# Varying a nanobody against UPF0213 protein C3430_21400

The surface this nanobody covers is a largely hydrophobic stretch of β-sheet, flanked by helices, on the gammaproteobacterial UPF0213 protein C3430_21400. All structures and binding changes described here are computed predictions, not laboratory observations.

Target sequence: MTSWYLYLIRTADNMLYTGITTDVERRYKQHQSGKGAKALRGKGELTLAFSAPVGDRSLALRVEYRIKKLTKRQKEQLVAEGEGFAALVSSLQTPALKND

Starting nanobody: EVQLVESGGGLVKPGGSLRLSCAASGFSISTRVMAWFRQAPGKEREFVSAIKLDGNIYYADSVKGRFTISRDNAKNSLYLQMNSLRAEDTAVYYCAALYASYGFRRASPEDVWGQGTLVTVSS

This is the structural model for those sequences.
Amino acid sequence: MTSWYLYLIRTADNMLYTGITTDVERRYKQHQSGKGAKALRGKGELTLAFSAPVGDRSLALRVEYRIKKLTKRQKEQLVAEGEGFAALVSSLQTPALKND
Amino acid sequence: EVQLVESGGGLVKPGGSLRLSCAASGFSISTRVMAWFRQAPGKEREFVSAIKLDGNIYYADSVKGRFTISRDNAKNSLYLQMNSLRAEDTAVYYCAALYASYGFRRASPEDVWGQGTLVTVSS
């Protein structure tokens, strides 16, 4: 069963880029080598700042959307402590399972 | 299969030093918060130190200034240098690979743990 991960990459100018992948190390190396996202090209040295499991691709896309809407400060809180990430993921699970 | 294996524990006199090692396999430590915890007999497991993905390092107050955490991503290994050891440092020391989903001072179901290495500080 393939799990998707949410990750944050810090750029040299101290911005946080949000992404999802099934293989964080491979995707991070792609970004570092300039073969990843266009938004990260030319941004200097990249640091992996956050990584956590999510679940299937559909859930990961929903989580990615929500994380991309966070402010820089909120993303920094996530990097520092991971606060609330697991609850966010749980809140985005399919509601049909809860309605029986 | 993911695995963490600790080594370097033993018997040491107060004031002495030990260096713990933790070898990881099945995953890259560069994608996890890497941490040391310890558990003395009859006590709850407690946080000792962590190094986060961005390289930031944290220590419990009781070990700050005496213990040094480090990692070697090329060797996929985590280390804990323990200096000025005291009797109260006696415990089983555990290496852990954490996702930050619940914070790094608490265990979660997705965490990977080693089996532990015993450190005894005694005259």

Numbering is sequential along each chain, not by an antibody scheme, and residues belong to the binder unless marked as the target's. Of the three binding loops, CDR1 starts against target Glu25 and Leu48, CDR2 against target residues 48–50, Val79 and Ala80, and CDR3 against target Tyr5, Phe50, Ala52, Pro53 and Ala86. Each variant is made from, and compared with, the best design so far, called the parent sequence.

## Phenylalanine 104 to proline, arginine 105 to asparagine

Phe104 grazes target Ala80 and Glu81, while Arg105 has no stable contact. Are these substitutions likely to reinforce the interaction?

Prediction: No, it is likely left as is, and the parent sequence stays. Neither new residue engages the target. Elsewhere, Glu110 gains a hydrogen bond to target Tyr5 and Lys52 loses one to target Val79, changes that may cancel.

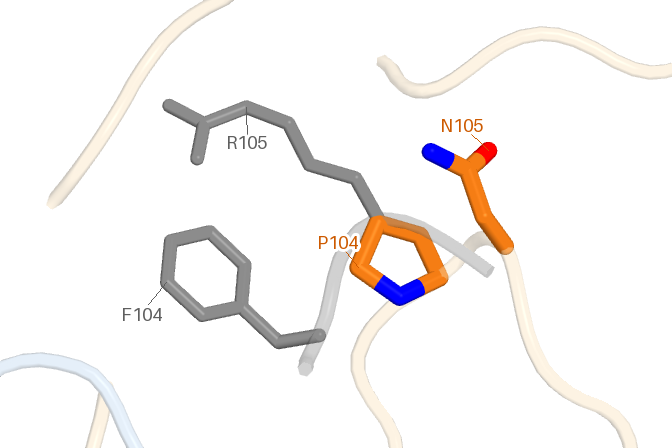
Phenylalanine 104 to proline and arginine 105 to asparagine, with old side chains in gray overlaid on the new pose, new ones in orange, and no target residue (otherwise blue) near enough to draw. In every panel, a dashed line is a polar contact in that particular model; a bond that most other predictions lack is treated as absent in the text.

## Alanine 100 to histidine, phenylalanine 104 to asparagine

Ala100 rests on target Phe50, and Phe104 lies at the interface's edge. Does this variant bind more tightly than the parent sequence?

Prediction: No, binding is essentially unchanged, and neither substitution is kept. His100 still meets target Phe50, suggesting room for a larger residue, while Asn104 makes no lasting contact.

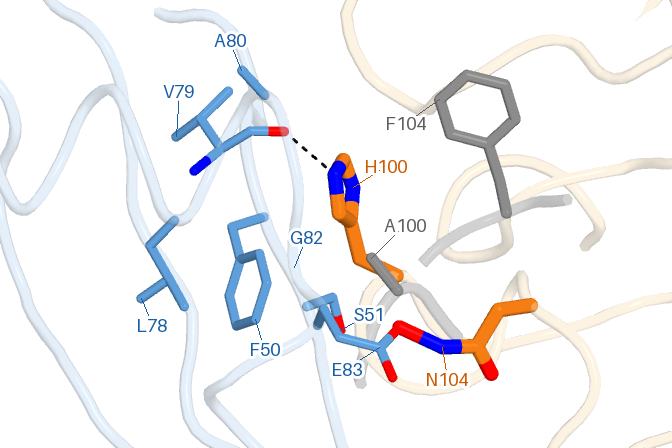
Alanine 100 to histidine and phenylalanine 104 to asparagine, with target Phe50, Val79 and Ala80.

## Glycine 103 to asparagine, arginine 105 to tyrosine

Gly103 brushes target Glu81, and Arg105 has no regular target partner. What outcome would you anticipate from replacing both?

Prediction: A decline. The variant cannot be placed reliably, so contacts offer no explanation. The loop may need glycine's flexibility, but either substitution could be responsible.

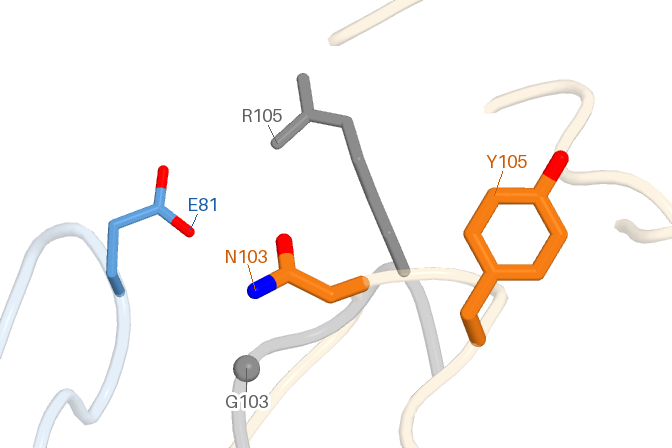
Glycine 103 to asparagine and arginine 105 to tyrosine, overlaid on the parent's pose near target Glu81.

## Serine 101 to phenylalanine

Ser101 lightly touches target Ala52, Pro53, Gly82, Phe85 and Ala86. Would you expect phenylalanine to loosen the binder's hold?

Prediction: Yes, it loosens, and no trustworthy binding arrangement emerges. An aromatic ring is probably too bulky for this enclosed position.

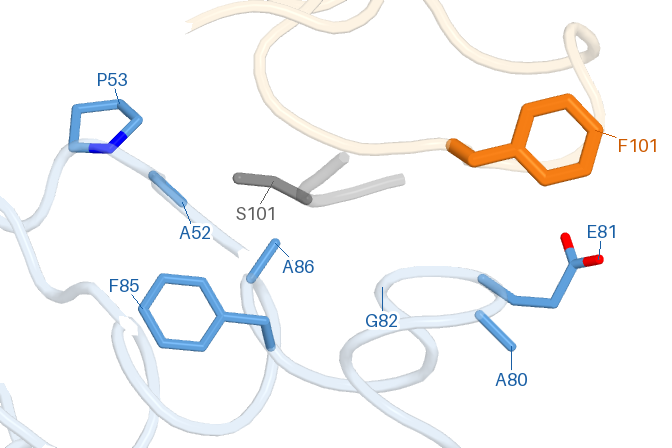
Serine 101 to phenylalanine, overlaid on the parent's pose among target Ala52, Pro53 and Phe85.

## Serine 30 to phenylalanine

In CDR1, Ser30 only just reaches target Leu48. Is phenylalanine likely to reinforce the interaction?

Prediction: Yes, likely greatly reinforced. Phe30 lies against target Glu25, Tyr28 and Leu48, plausibly burying surface that serine leaves exposed in this pose, and Tyr99 adds contact with target Ser51. This variant becomes the parent sequence.

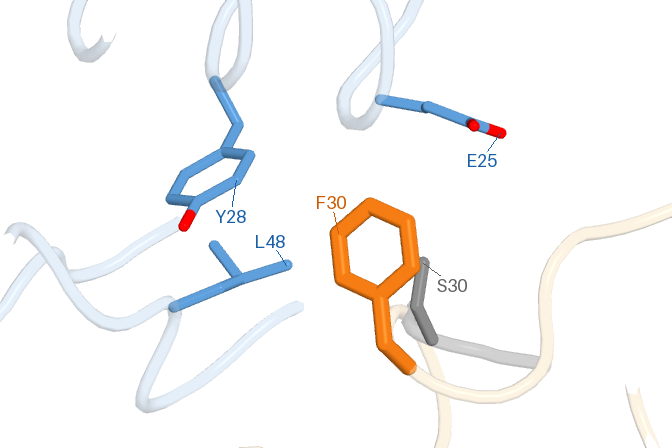
Serine 30 to phenylalanine, with target Glu25, Tyr28 and Leu48.

## Isoleucine 57 to proline, tyrosine 99 to arginine

Ile57 in CDR2 has no stable contact, whereas Tyr99 in CDR3 covers target Tyr5, Ser51, Ala52 and Pro53. Does this variant bind more tightly?

Prediction: Yes, it binds more tightly, and both substitutions carry forward. Arg99 hydrogen-bonds to target Tyr5 and rests on target Pro53, while Pro57 remains unengaged. The binder shifts: Ser101 pairs backbone to backbone with target Ser51, the Ser28 backbone bonds to target Glu25, and Phe30 leaves target Glu25 and Leu48. The new hydrogen bonds may explain the gain, though neither substitution can take sole credit.

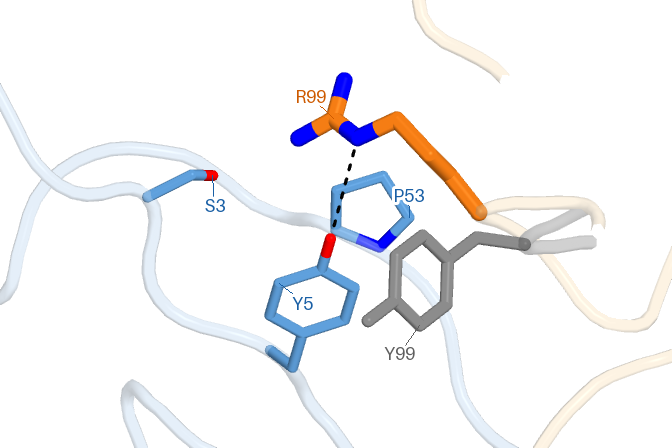
Tyrosine 99 to arginine, with the old binder overlaid on the new pose beside target Ser3, Tyr5 and Pro53.

## Serine 28 to glycine, tyrosine 58 to tryptophan

Ser28 hydrogen-bonds to target Glu25 through both backbone and side chain, while Tyr58 makes no lasting contact. What would you anticipate for binding?

Prediction: A decline. Gly28 retains only the backbone bond, and Trp58 finds no partner. The missing serine hydroxyl is a plausible cause, but tryptophan could also act indirectly.

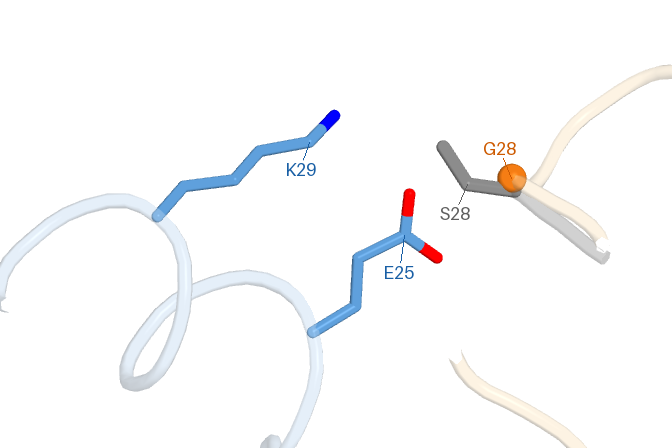
Serine 28 to glycine, with target Glu25 and Lys29.

## Phenylalanine 30 to asparagine, leucine 53 to methionine

Phe30 now leans only on target Tyr28, and Leu53 lies along target Leu48, Ala49 and Phe50. Would you expect these substitutions to loosen the hold?

Prediction: No, they tighten it, and both enter the parent sequence. Asn30 skims target Tyr28, and Met53 covers target Leu48 and Phe50. New hydrogen bonds join Ser28 to target Lys29 and Thr31 to target Glu25. Removing an underused ring may let CDR1 settle, or flexible methionine may fit the strand better.

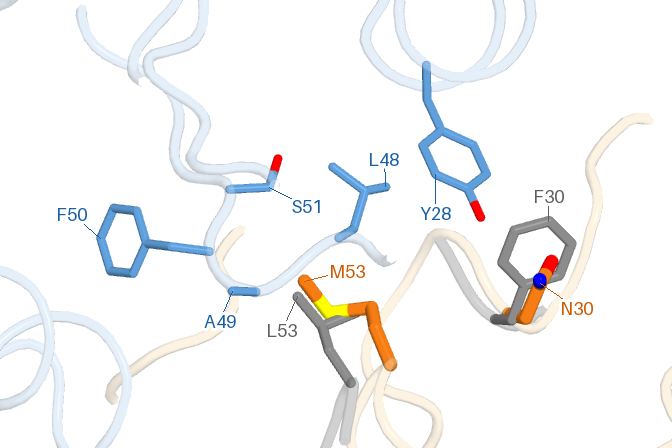
Leucine 53 to methionine and phenylalanine 30 to asparagine, with target Tyr28, Leu48 and Phe50.

## Serine 101 to glycine

Ser101 touches target Phe50 and bonds to the backbone of target Ser51 through both its backbone and its hydroxyl. Is glycine likely to reinforce the interaction?

Prediction: No, likely severely undermined. Gly101 keeps only the backbone pairing, and Ala100 loses contact with target Ala52. Serine apparently supplies a valuable hydrogen bond while remaining small enough to fit.

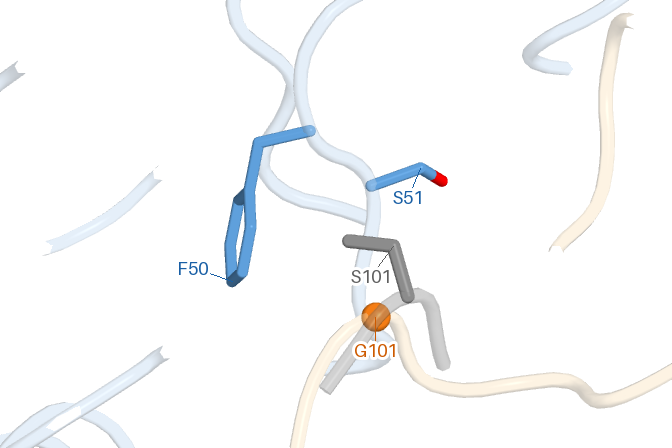
Serine 101 to glycine, with target Phe50 and Ser51.

## Serine 28 to histidine, methionine 53 to tyrosine

Ser28 hydrogen-bonds to target Glu25 and Lys29, and Met53 sits on target Leu48 and Phe50. Does this variant bind more tightly than the parent sequence?

Prediction: No, binding is weaker. His28 keeps the bonds to target Glu25 but merely touches target Lys29, while Tyr53 spans target Leu48, Ala49 and Phe50. The lost hydrogen bond, or a poorer fit of either ring, may outweigh the added contact.

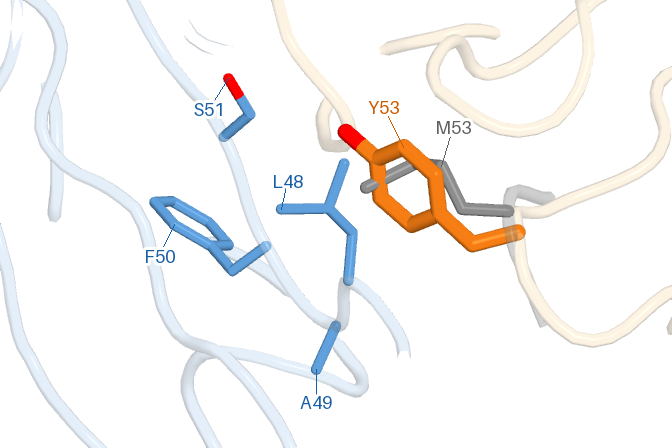
Methionine 53 to tyrosine, with target Leu48, Ala49 and Phe50.

## Arginine 99 to serine, serine 101 to aspartate

Arg99 hydrogen-bonds to target Tyr5, and the Ser101 hydroxyl to the backbone of target Ser51. What outcome would you anticipate?

Prediction: A large decline. Both side-chain bonds disappear, as does the one from Lys52 to target Ala80, although Asp101 keeps its backbone pairing. Ser99 is probably too short, and charged aspartate cannot donate a hydrogen bond as a hydroxyl does.

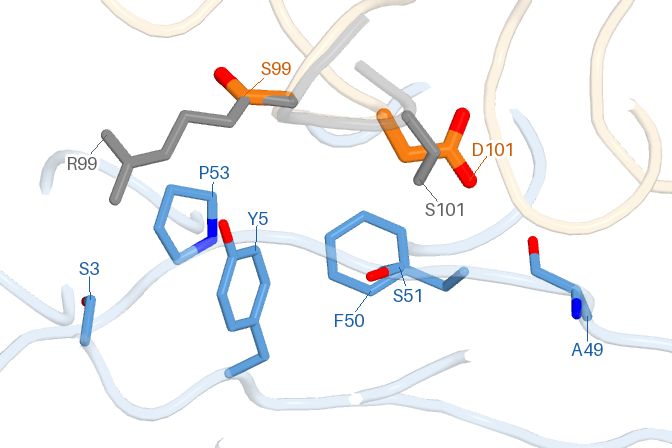
Arginine 99 to serine and serine 101 to aspartate, with target Tyr5, Phe50 and Ser51.

## Lysine 52 to phenylalanine, methionine 53 to valine

Lys52 bonds to the backbone of target Val79 and Ala80, and Met53 covers target Leu48 and Phe50. Would you expect this pair to loosen the hold?

Prediction: Yes, it loosens greatly, leaving no dependable pose to inspect. Phenylalanine cannot donate hydrogen bonds to backbone carbonyls, and valine has less reach than methionine, so both may contribute.

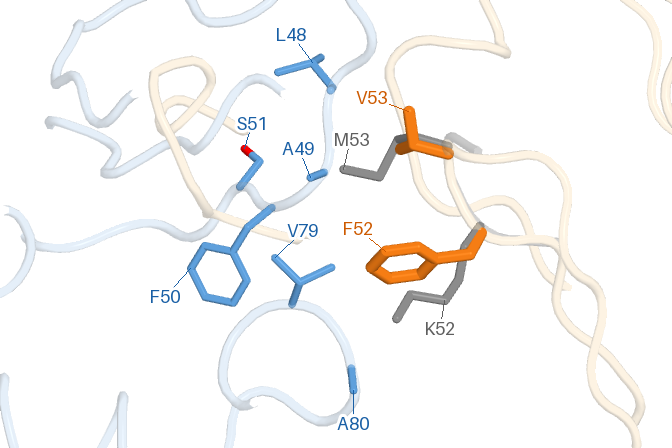
Lysine 52 to phenylalanine and methionine 53 to valine, overlaid on the parent's pose with target Leu48, Phe50, Val79 and Ala80.

## Serine 28 to threonine, serine 101 to glycine

Ser28 bonds to target Glu25 and Lys29, while Ser101 engages target Phe50 and Ser51. Are these substitutions likely to reinforce the interaction?

Prediction: No, likely undermined. Thr28 preserves serine's bonds, but Gly101 again retains only its backbone pairing. Glycine is the probable cause, since it is harmful alone.

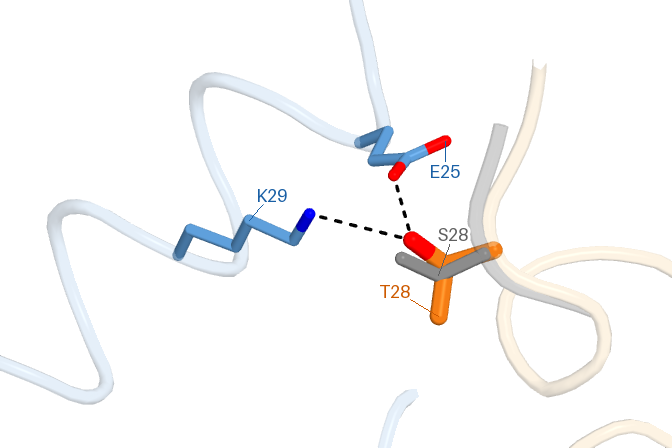
Serine 28 to threonine, with target Glu25 and Lys29.

## Arginine 99 to tyrosine, tyrosine 102 to phenylalanine

Arg99 engages target Tyr5 and Pro53, and Tyr102 nestles among target Phe50, Ala52, Gly82 and Phe85. Does this variant bind more tightly?

Prediction: No, binding is much weaker. Phe102 keeps those contacts and adds target Glu81, but Tyr99 loses target Tyr5, and Thr31 no longer bonds to target Glu25. This points toward position 99, although removing the Tyr102 hydroxyl may also matter.

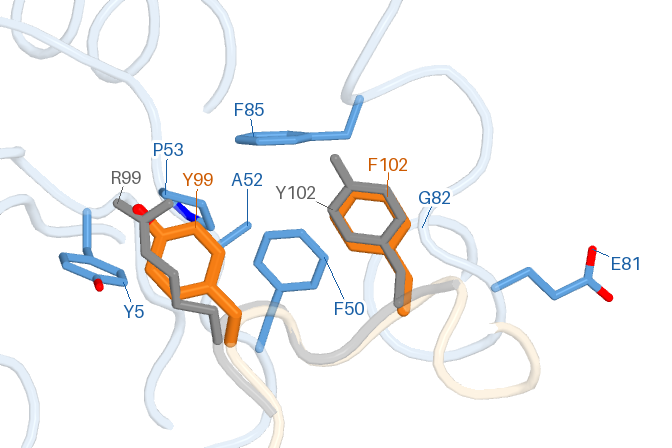
Tyrosine 102 to phenylalanine and arginine 99 to tyrosine, with target Tyr5, Phe50, Pro53 and Phe85.

## Arginine 99 to glutamine

Arg99 lies against target Tyr5 and Pro53, hydrogen-bonding to the former. What would you anticipate with glutamine?

Prediction: Essentially no change, so arginine stays. Gln99 gives up the packing but keeps the hydrogen bond, suggesting that this bond matters more than positive charge.

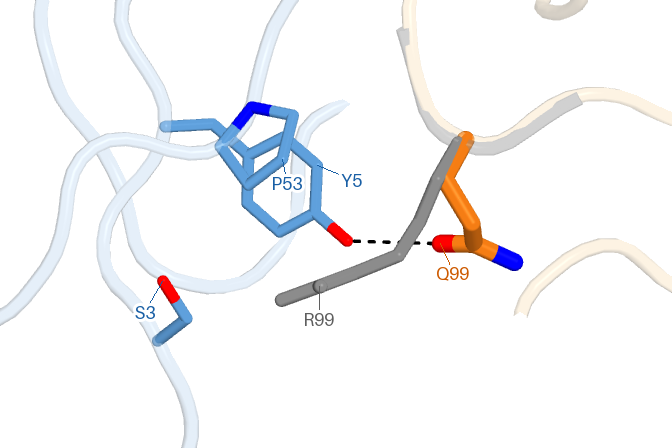
Arginine 99 to glutamine, with target Ser3, Tyr5 and Pro53.

## Lysine 52 to tryptophan, alanine 100 to serine

Lys52 bonds to the backbone of target Val79 and Ala80, and Ala100 touches target Ala52. Would you expect these substitutions to loosen the hold?

Prediction: Yes, it loosens sharply, and the binder's placement becomes too uncertain to assign contacts. As with phenylalanine, a ring seems a poor replacement for lysine's amine, though Ser100 may share the blame.

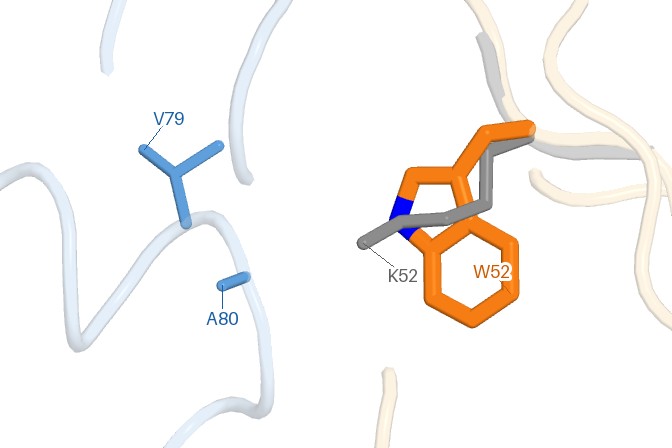
Lysine 52 to tryptophan, overlaid on the parent's pose beside target Val79 and Ala80.

## Tyrosine 102 to threonine, arginine 105 to tyrosine

Tyr102 contacts target Phe50, Ala52, Gly82 and Phe85, while Arg105 grazes target Glu81. Is this pair likely to reinforce the interaction?

Prediction: No, likely undermined. Thr102 reaches only target Phe50 and Gly82, and Tyr105 has no stable partner. Threonine probably underfills the space between strand and helix.

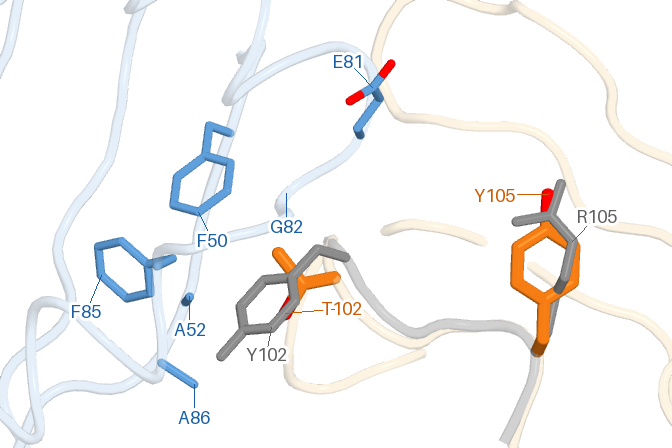
Tyrosine 102 to threonine and arginine 105 to tyrosine, with target Phe50, Ala52, Glu81 and Phe85.

## Serine 28 to threonine

Ser28 hydrogen-bonds to target Glu25 and Lys29, one helical turn apart. Does the threonine variant bind more tightly than the parent sequence?

Prediction: No, binding is about the same, and serine stays. Thr28 makes the same bonds, so the shared hydroxyl appears to be what counts.

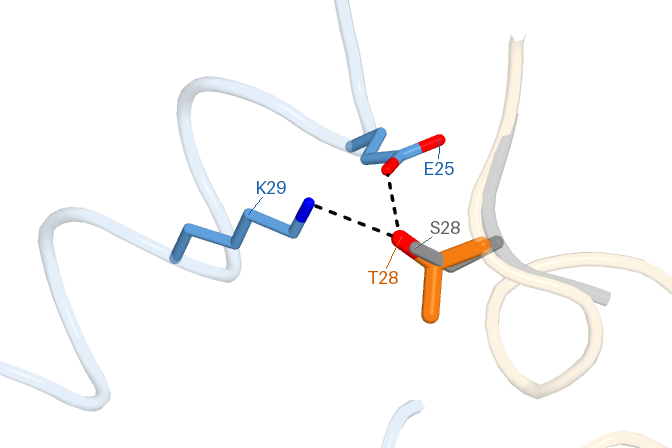
Serine 28 to threonine, beside target Glu25 and Lys29.

## Arginine 99 to valine, tyrosine 102 to aspartate

Arg99 bonds to target Tyr5, and Tyr102 rests among target Phe50, Ala52, Gly82 and Phe85. What outcome would you anticipate?

Prediction: A steep decline. Val99 touches target Tyr5 and Pro53 without a hydrogen bond. Asp102 loses target Ala52 and puts a charge among nonpolar groups. Either change could be costly.

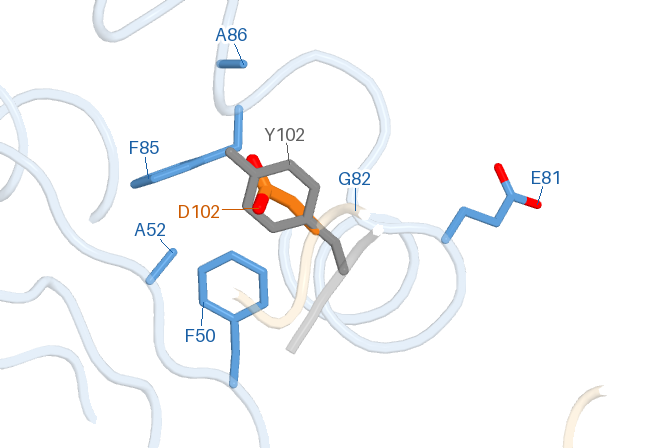
Tyrosine 102 to aspartate, with target Phe50, Ala52, Gly82 and Phe85.

## What this target wants from a binder

The best design overall is: EVQLVESGGGLVKPGGSLRLSCAASGFSINTRVMAWFRQAPGKEREFVSAIKMDGNPYYADSVKGRFTISRDNAKNSLYLQMNSLRAEDTAVYYCAALRASYGFRRASPEDVWGQGTLVTVSS

It carries serine 30 to asparagine, leucine 53 to methionine, isoleucine 57 to proline and tyrosine 99 to arginine. Its interface is modelled with confidence, and it is predicted to bind far better than the starting nanobody.

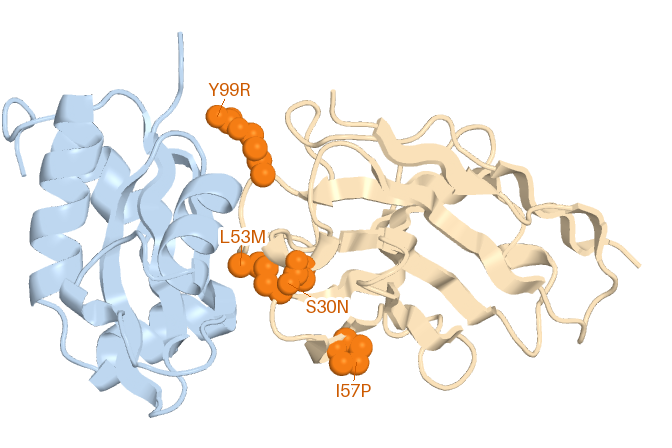
The whole final complex, with the target pale blue, the binder pale orange and side chains that differ from the start as orange spheres.

In CDR3, the predictions favor a long polar side chain at 99, arginine or glutamine, that can hydrogen-bond to target Tyr5. They favor serine at 101 against the backbone of target Ser51, and tyrosine at 102 against target Phe50 and Phe85.

In CDR2, they favor lysine at 52 for the backbone of target Val79 and Ala80, and a flexible hydrophobic residue such as methionine at 53 over target Leu48 and Phe50. In CDR1, they favor small hydroxyl residues facing the target's Glu25–Lys29 helix: serine or threonine at 28, supported by Thr31. Position 30 seems to depend on the pose, with phenylalanine helpful at first but dispensable after the binder shifts.

The predictions argue most directly against glycine or phenylalanine at 101. Paired substitutions also suggest avoiding aromatic rings at 52, side chains at 99 that lose the bond to target Tyr5, and small or acidic residues at 102. The substitutions tried at the peripheral positions 103 to 105 bring no predicted gain.